# A nanobody against the core-binding domain of XerC

The target was the core-binding (CB) domain of tyrosine recombinase XerC 1 from Ralstonia nicotianae.

Target sequence: APPHPQIGAYLDALKFERKLSQHTLASYARELAVLQQLGARFAAGIDLMRLQPHHIRRMMAQLHGGGLSGRSIARALSAWRGWYQWLA

Starting nanobody, numbered sequentially along the chain: DVQLVESGGGLVQPGGSLRLSCAASGFTFSDYAMGWFRQAPGKEREFIGAIISINGRTFYAVSVKGRFTISRDNSKNTLYLQMNSLRPEDTAVYYCAASNQGYISSESYIDYWGQGTLVTVSS

Folding the sequences together gives this model.
């Protein structure tokens, strides 16, 4: 699926404002793609722009249940938080 | 029918300023990220900056950061580029661009282009 338009805008902003390496940008893109994939698994279609804390807790549980380490989950949360802070 | 029409280009001395405008019609302007590109003679078109629809944030290529400012007026469906401290290397045709696909800095994600306006910076 194509990336969410506002995720694309954020990755562009990171590229031009923070001069991050291609490796770092790719890591953010992967973590935000996971967020988009997890959101698509919710019934009734979830608005990524309006997630609540309980949605995030459920997504973390799904990642843990799928075998991701605590470190990998923390990395994902850090990337997701950055996006939401940029949106505000 | 979609149109993006740039204006405000012209001849200016180094150190001078110009303001470009891009009048938009045929789409819901407030839903689109808007950006500016430029193409110098014999070179590829390059991204110079954008303004995002949802939060109004702007970002710029390093070559223009601090000298150029992008703004938009959704009530007039108009995008602006304020160019200050102009240099001869800023000489180019400047293009307005619109996207609701994200990645406004990539030409493959641009939905609509303007025709361009020429800016010449010369003593």
């Amino acid at each position: 699926a194509p990336p969410h338009p506002q995720i694309g805008a954020y990755l562009d902003a990171l590229k031009f404002e923070r001069k991050l390496s291609q490796h770092t940008l790719a890591s953010y893109a992967r973590e935000l793609a996971v967020l988009q994939q997890l959101g698509a698994r919710f019934a009734a279609g979830i608005d990524l722009m309006r997630l609540q804390p309980h949605h995030i807790r459920r997504m973390m549980a799904q990642l843990h249940g799928g075998g991701l380490s605590g470190r990998s989950i923390a990395r994902a949360l850090s990337a997701w938080r950055g996006w939401y802070q940029w949106l505000a | 029918d979609v149109q993006l029409v740039e204006s405000g280009g012209g001849l200016v001395q180094p150190g001078g300023s110009l303001r470009l405008s891009c009048a938009a019609s045929g789409f819901t302007f407030s839903d689109y990220a808007m950006g500016w590109f430029r193409q110098a003679p014999g070179k590829e078109r390059e991204f110079i900056g954008a303004i995002i629809s949802i939060n109004g944030r702007t970002f710029y290529a390093v070559s223009v950061k601090g000298r150029f400012t992008i703004s938009r007026d959704n009530s007039k469906n108009t995008l602006y580029l304020q160019m200050n401290s102009l240099r001869p290397e800023d000489t180019a045709v400047y293009y307005c661009a619109a996207s609701n696909q994200g990645y406004i800095s990539s030409e493959s994600y641009i939905d609509y282009w303007g025709q361009g306006t020429l800016v010449t910076v010369s003593s």

Every structure and every effect on binding described here was predicted by computer, and none was measured.

## CDR2 and CDR3 along the target's helices

Step 1 made the substitution I54T in the binder's CDR2, where isoleucine lay against target Q6 and M49. Predicted binding was reduced, so the starting design remained the incumbent, the best design so far. Threonine still touched Q6 and formed a hydrogen bond with it, but lost M49. The new polar contact apparently did not repay the loss of hydrophobic surface.

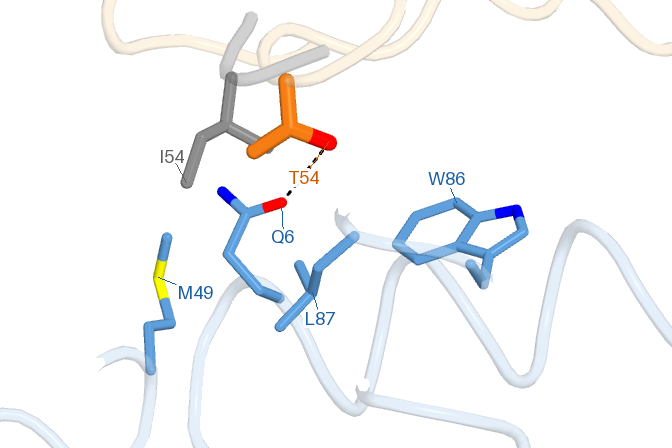
I54T is shown near target Q6, M49, W86 and L87, with the old side chain gray, the new one orange and the target's residues blue. Throughout, dashed lines are the polar contacts of just the one model drawn; the text follows the consensus of the predictions, so the two can differ.

Step 2 tried F59H in CDR2, replacing a ring that rested on target D12, A13, F16 and E17. This greatly reduced predicted binding. The variant could not be placed reliably on the target, leaving its contacts unknown. Histidine is smaller and more polar than phenylalanine, and probably covered this stretch of helix less well.

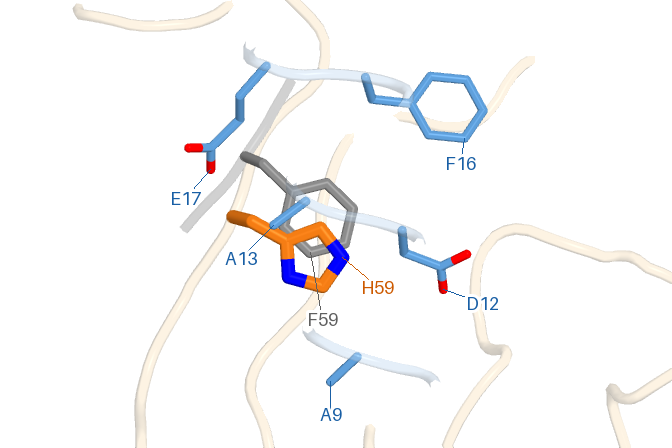
F59H is shown beside target D12, A13, F16 and E17.

Step 3 moved to CDR3 with S105T. The serine hydrogen-bonded to target D12 through both backbone and side chain, and leaned on target F16. Predicted binding was reduced, and no dependable complex emerged. Threonine retains a hydroxyl, so its added methyl group may have crowded a closely fitted site.

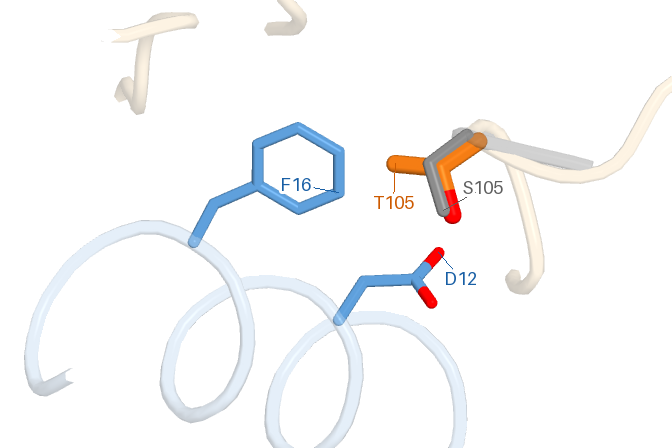
S105T is shown with target D12 and F16.

In step 4, R57V replaced a CDR2 arginine that lay against target W86 and hydrogen-bonded to its backbone. Predicted binding was essentially unchanged, and the incumbent stayed. Valine lost the hydrogen bond but still touched W86, and binder N55 gained packing against the same residue. The arginine's charge and hydrogen bond therefore seemed dispensable.

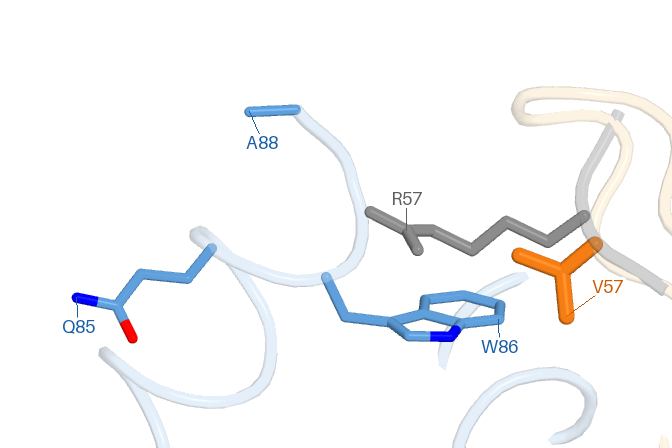
R57V is shown next to target Q85, W86 and A88.

Step 5 combined R57D and F59L, altering the binder's contacts with target W86 and with the helical patch from D12 to E17. Predicted binding was sharply reduced, and the binding geometry was uncertain. Loss of the aromatic ring would fit step 2, but the new negative charge at position 57 could also have contributed.

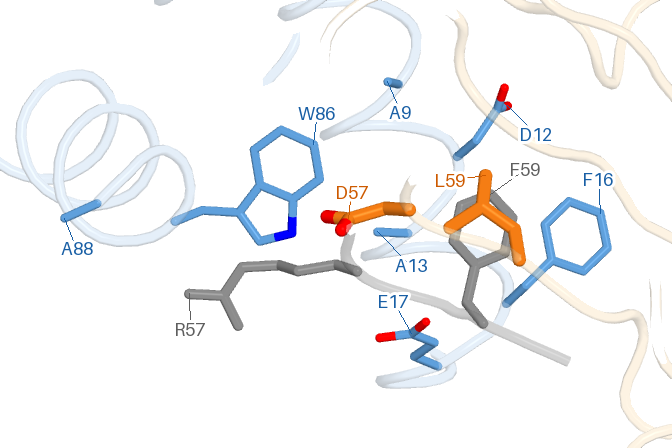
F59L and R57D are shown with target residues including D12, F16, E17 and W86.

Step 6 paired G102A with S105R in CDR3. The glycine grazed target P5, G8 and A9, while the serine engaged target D12 and F16. The pair greatly reduced predicted binding and gave no trustworthy structure. Arginine might seem a natural partner for aspartate, but it may have been too long to reproduce serine's close hydrogen bonding. Its effect could not be separated from the alanine's.

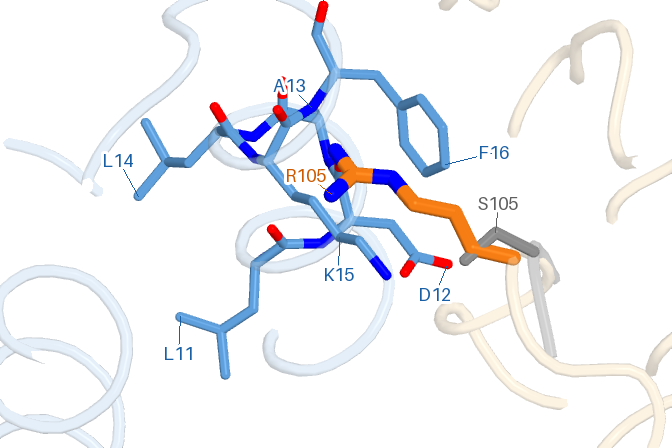
S105R is shown laid onto the earlier design's pose, near target D12, K15 and F16.

Step 7 tried G102A with S53R, changing the glycine near target P5, G8 and A9 and a CDR2 serine that only brushed target Q6. Predicted binding was reduced, with no reliable view of the new contacts. A lightly touching residue may still have little room to grow, although either substitution could have been responsible.

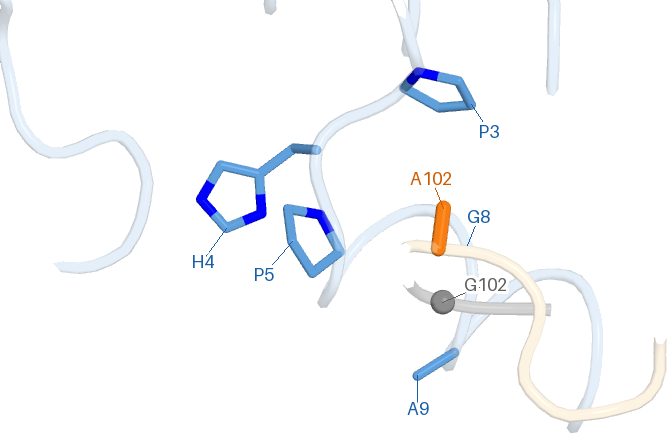
G102A is shown near target P3, H4, P5, G8 and A9.

Step 8, I54G, removed the binder side chain that met target Q6 and M49. The result was reduced predicted binding, and the nanobody's placement was uncertain. Together with step 1, this suggested that position 54 needed some hydrophobic bulk. Glycine may also have loosened the loop.

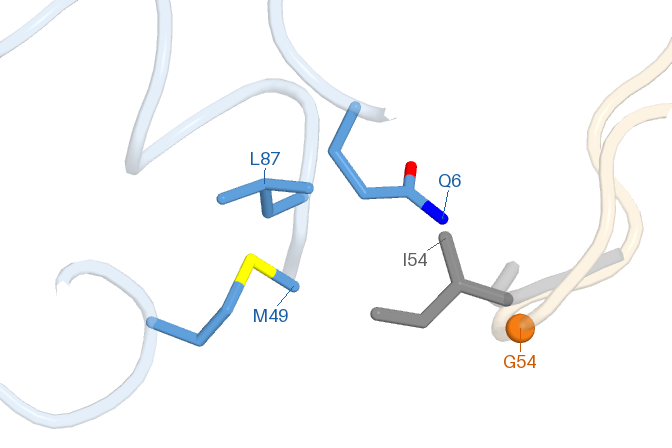
I54G is shown with target Q6, M49 and L87.

## CDR3 and the target's N-terminal stretch

Step 9 introduced N100I at a CDR3 position in faint contact with target P5. Predicted binding was reduced. Isoleucine touched P5 just as faintly, while binder G102 gained a backbone hydrogen bond to the backbone of target A9. These contacts did not explain the loss.

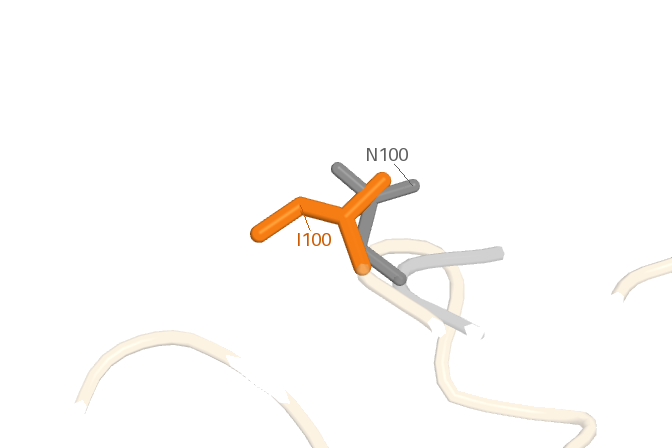
N100I is shown with no target residue close enough to be drawn.

Step 10, Y103W, enlarged a CDR3 ring that lay across target P3, G8 and L11. This left predicted binding about unchanged, and the substitution was not kept. Tryptophan held on to G8 and L11 but gave up P3, so a larger aromatic surface appeared to offer no net benefit.

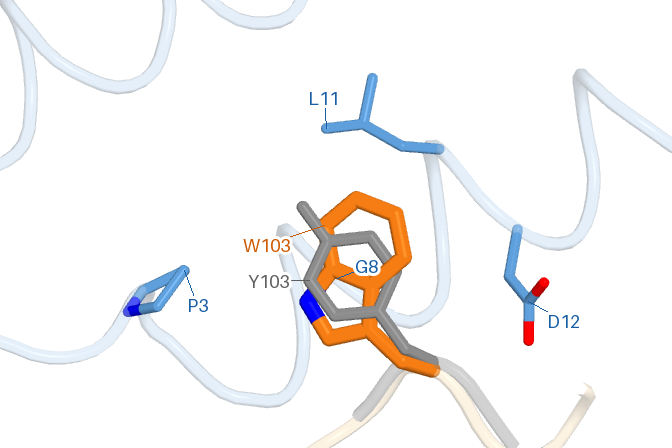
Y103W is shown beside target P3, G8, L11 and D12.

Step 11 made R57Q and S105N together, at the arginine bonded to target W86 and the serine bonded to target D12. Predicted binding was strongly reduced, and the complex could not be modelled with confidence. Since position 57 had tolerated valine and position 105 had not tolerated even threonine, the asparagine was the likelier cause, though it was not tested alone.

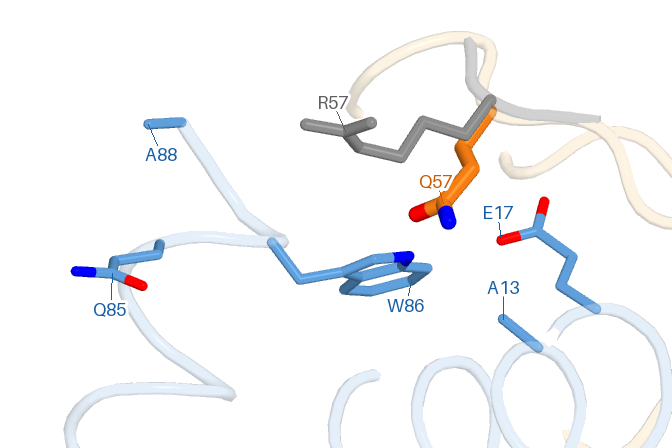
R57Q is shown laid onto the earlier design's pose, near target E17, Q85, W86 and A88.

In step 12, I104F changed a CDR3 residue that hydrogen-bonded to target D12 through its backbone. The substitution reduced predicted binding and left the new contacts unresolved. A side chain can matter even when the backbone makes the contact, and the branched isoleucine may have helped shape the loop around D12.

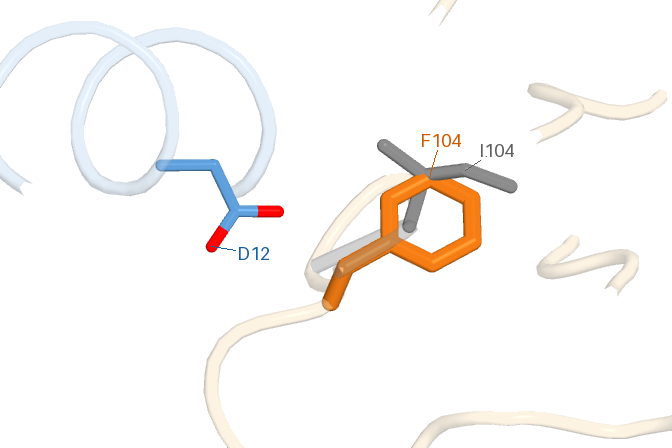
I104F is shown with target D12.

Step 13 introduced the aromatic substitutions R57F and G102Y, replacing the arginine on target W86 and the glycine that skimmed target P5, G8 and A9. Predicted binding was greatly reduced, with no credible placement of the binder. Crowding at position 102 would fit the earlier variants containing G102A, but all of these had carried a second substitution.

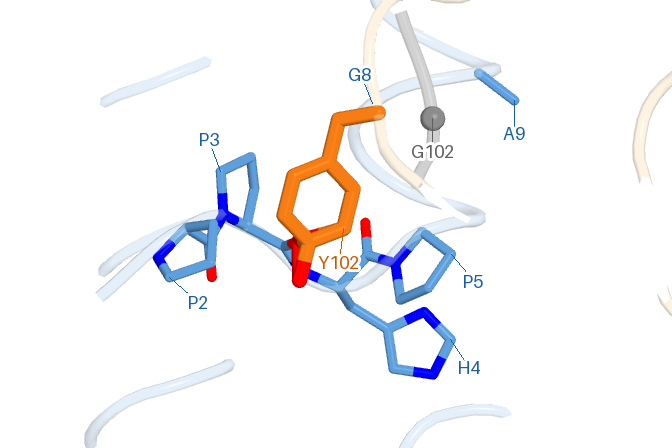
G102Y is shown among target P2, P3, H4, P5, G8 and A9.

Step 14 combined I52V in CDR2 with Y103G in CDR3. The isoleucine sat against target A9 and W86, and the tyrosine against target P3, G8 and L11. Predicted binding improved, and this design became the incumbent, carrying both substitutions forward. Valine preserved the contacts with A9 and W86, whereas glycine only grazed target G8 and D12. Removing the ring may have let CDR3 settle differently, since in the new incumbent binder G102 made a backbone hydrogen bond with target P3. The smaller valine could also have helped, and neither substitution was tested alone.

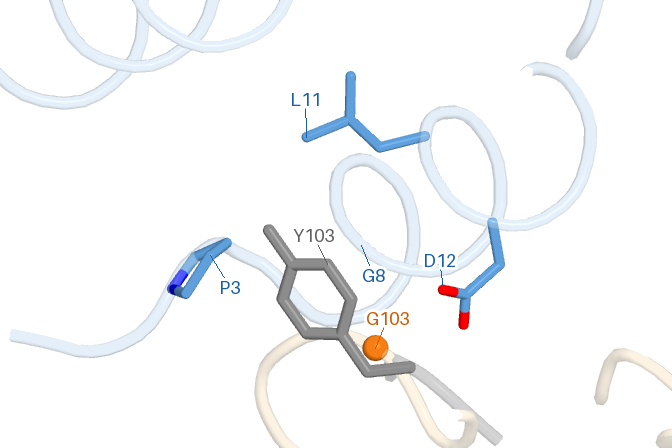
Y103G is shown near target P3, G8, L11 and D12.

Step 15 tried I54V and Q101T, where the binder's isoleucine met target Q6 and M49 and its glutamine met target P2. With predicted binding effectively unchanged, neither was adopted. Valine kept Q6 and exchanged M49 for target L87, threonine kept P2, and binder N55 gained packing on target W86. Hydrophobic character at position 54 thus seemed to matter more than reaching M49 itself.

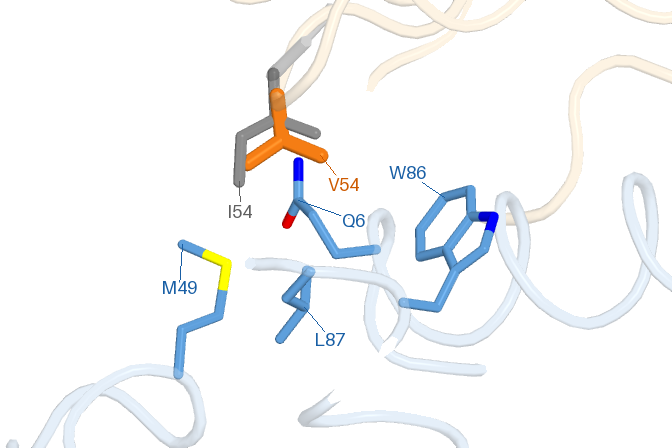
I54V is shown with target Q6, M49, W86 and L87.

Step 16 made G102I alone, at the CDR3 glycine whose backbone now bonded to that of target P3. Predicted binding was severely reduced, and no reliable arrangement was found. This time the loss belonged to position 102 alone. A side chain there probably obstructed the close approach of the two backbones, or disfavored a loop shape that glycine permits.

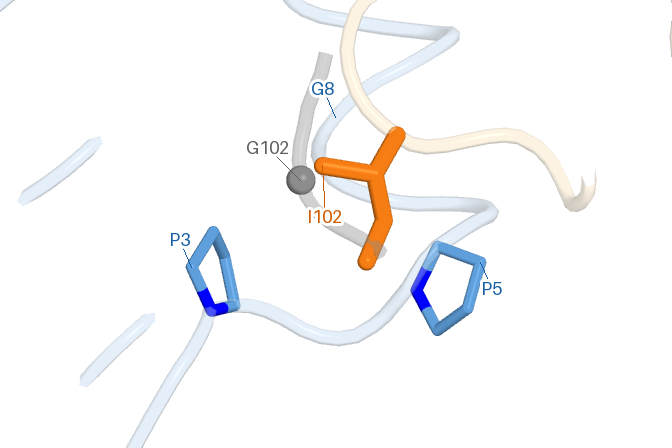
G102I is shown beside target P3, P5 and G8.

## CDR1 and the edges of the interface

Step 17 introduced A33H in CDR1, where alanine made no consistent contact with the target. The substitution improved predicted binding and joined I52V and Y103G in the new incumbent. Histidine hydrogen-bonded to the backbone of target P5 and rested against P5 and A9. It probably spanned a gap that alanine could not, offering both a polar group for the backbone and a flat ring for these small nonpolar residues.

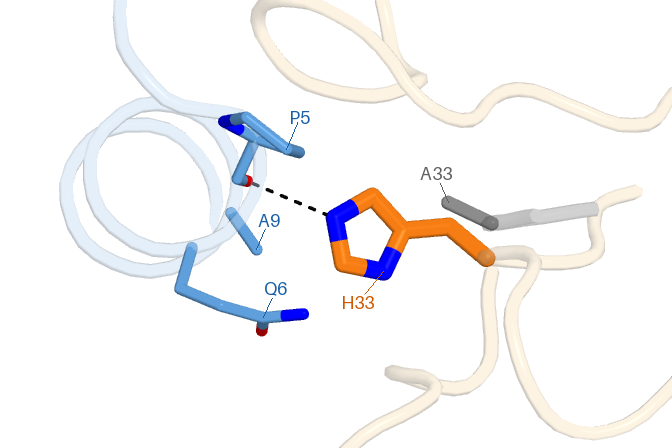
A33H is shown with target P5, Q6 and A9.

Step 18 paired T58Y in CDR2 with N100Y in CDR3, at residues that lightly touched target E17 and P5, respectively. Predicted binding was greatly reduced. Y58 still only brushed E17, while Y100 packed against P5. Binder Q101 gained packing on target P2, and binder G103 gained a backbone hydrogen bond with target G8. However, the bond between binder G102 and target P3 disappeared, as did the packing of binder Y109 on target P2 and P3. CDR3 seemed to have traded its hold for a poorer one, although the two tyrosines' effects could not be separated.

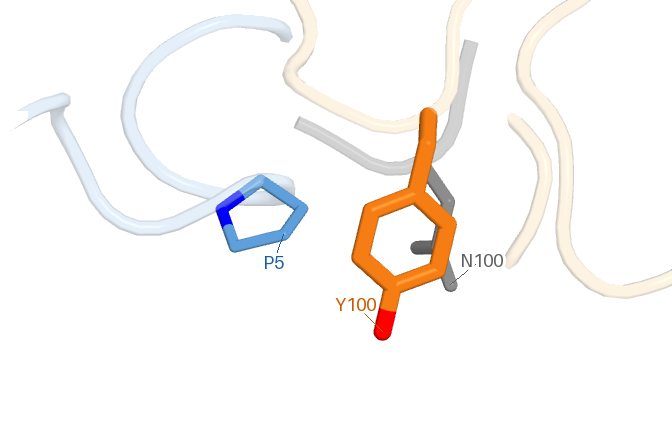
N100Y is shown next to target P5.

Step 19 tested R57K with Q101T. The binder's arginine touched target W86 and bonded to its backbone, and the glutamine now only skimmed target P2, P3 and P5. Predicted binding came out about unchanged, and the incumbent stood. Lysine stayed against W86 without the hydrogen bond, and threonine packed against P2. As in step 4, packing alone appeared sufficient at position 57.

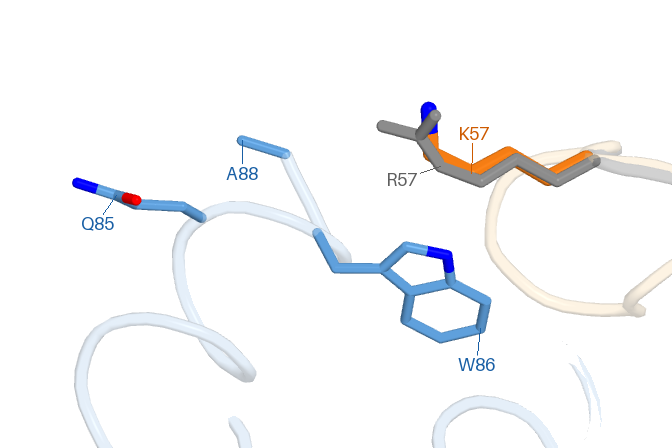
R57K is shown near target Q85, W86 and A88.

## The interface as a whole

The best design was the incumbent from step 17, carrying A33H, I52V and Y103G. Its predicted binding was greatly improved over the start, although the modelled interface was only moderately confident.

Final sequence: DVQLVESGGGLVQPGGSLRLSCAASGFTFSDYHMGWFRQAPGKEREFIGAIVSINGRTFYAVSVKGRFTISRDNSKNTLYLQMNSLRPEDTAVYYCAASNQGGISSESYIDYWGQGTLVTVSS

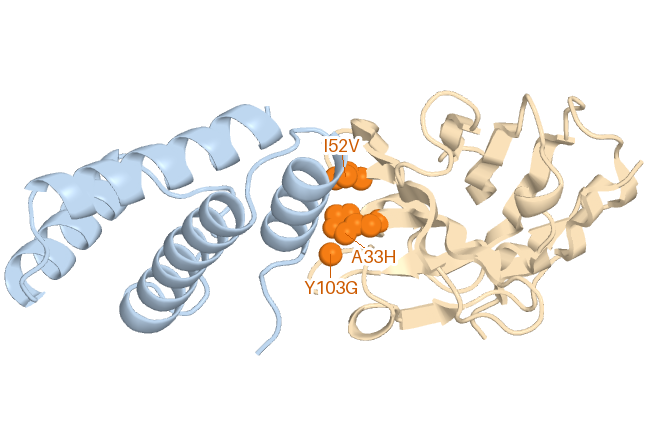
The whole final complex is shown with the target pale blue, the binder pale orange and the side chains that differ from the start as orange spheres.

The predictions favored a binder that covered the target helix around D12 and F16 with aromatic rings and closely fitted hydrogen bonds. Binder F59 lay along that helix, framework F47 met target F16, and the small S105 joined the backbone of I104 in holding target D12. Every variant that altered F59, I104 or S105 had reduced predicted binding. In the final model, target E17 also formed a hydrogen bond with the backbone of binder Y60 and a salt bridge with binder K65, though no step tested the framework.

Toward the target's N terminus, the predictions favored histidine at binder position 33, reaching target P5 and A9, and glycine at 102, allowing a backbone contact with target P3 alongside the packing of binder Y109. Glycine at 103 was favored in combination with valine at 52. In CDR2, position 54 suited a branched hydrophobic residue, while position 57 accepted arginine, valine or lysine, each lying against target W86.

The changes to avoid, according to the predictions, were adding a side chain at binder position 102, enlarging S105 or I104, replacing F59, putting threonine or glycine at 54, and placing bulky hydrophobic residues at 100. Extra contacts alone did not ensure improved predicted binding, particularly when they came at the expense of those CDR3 already made.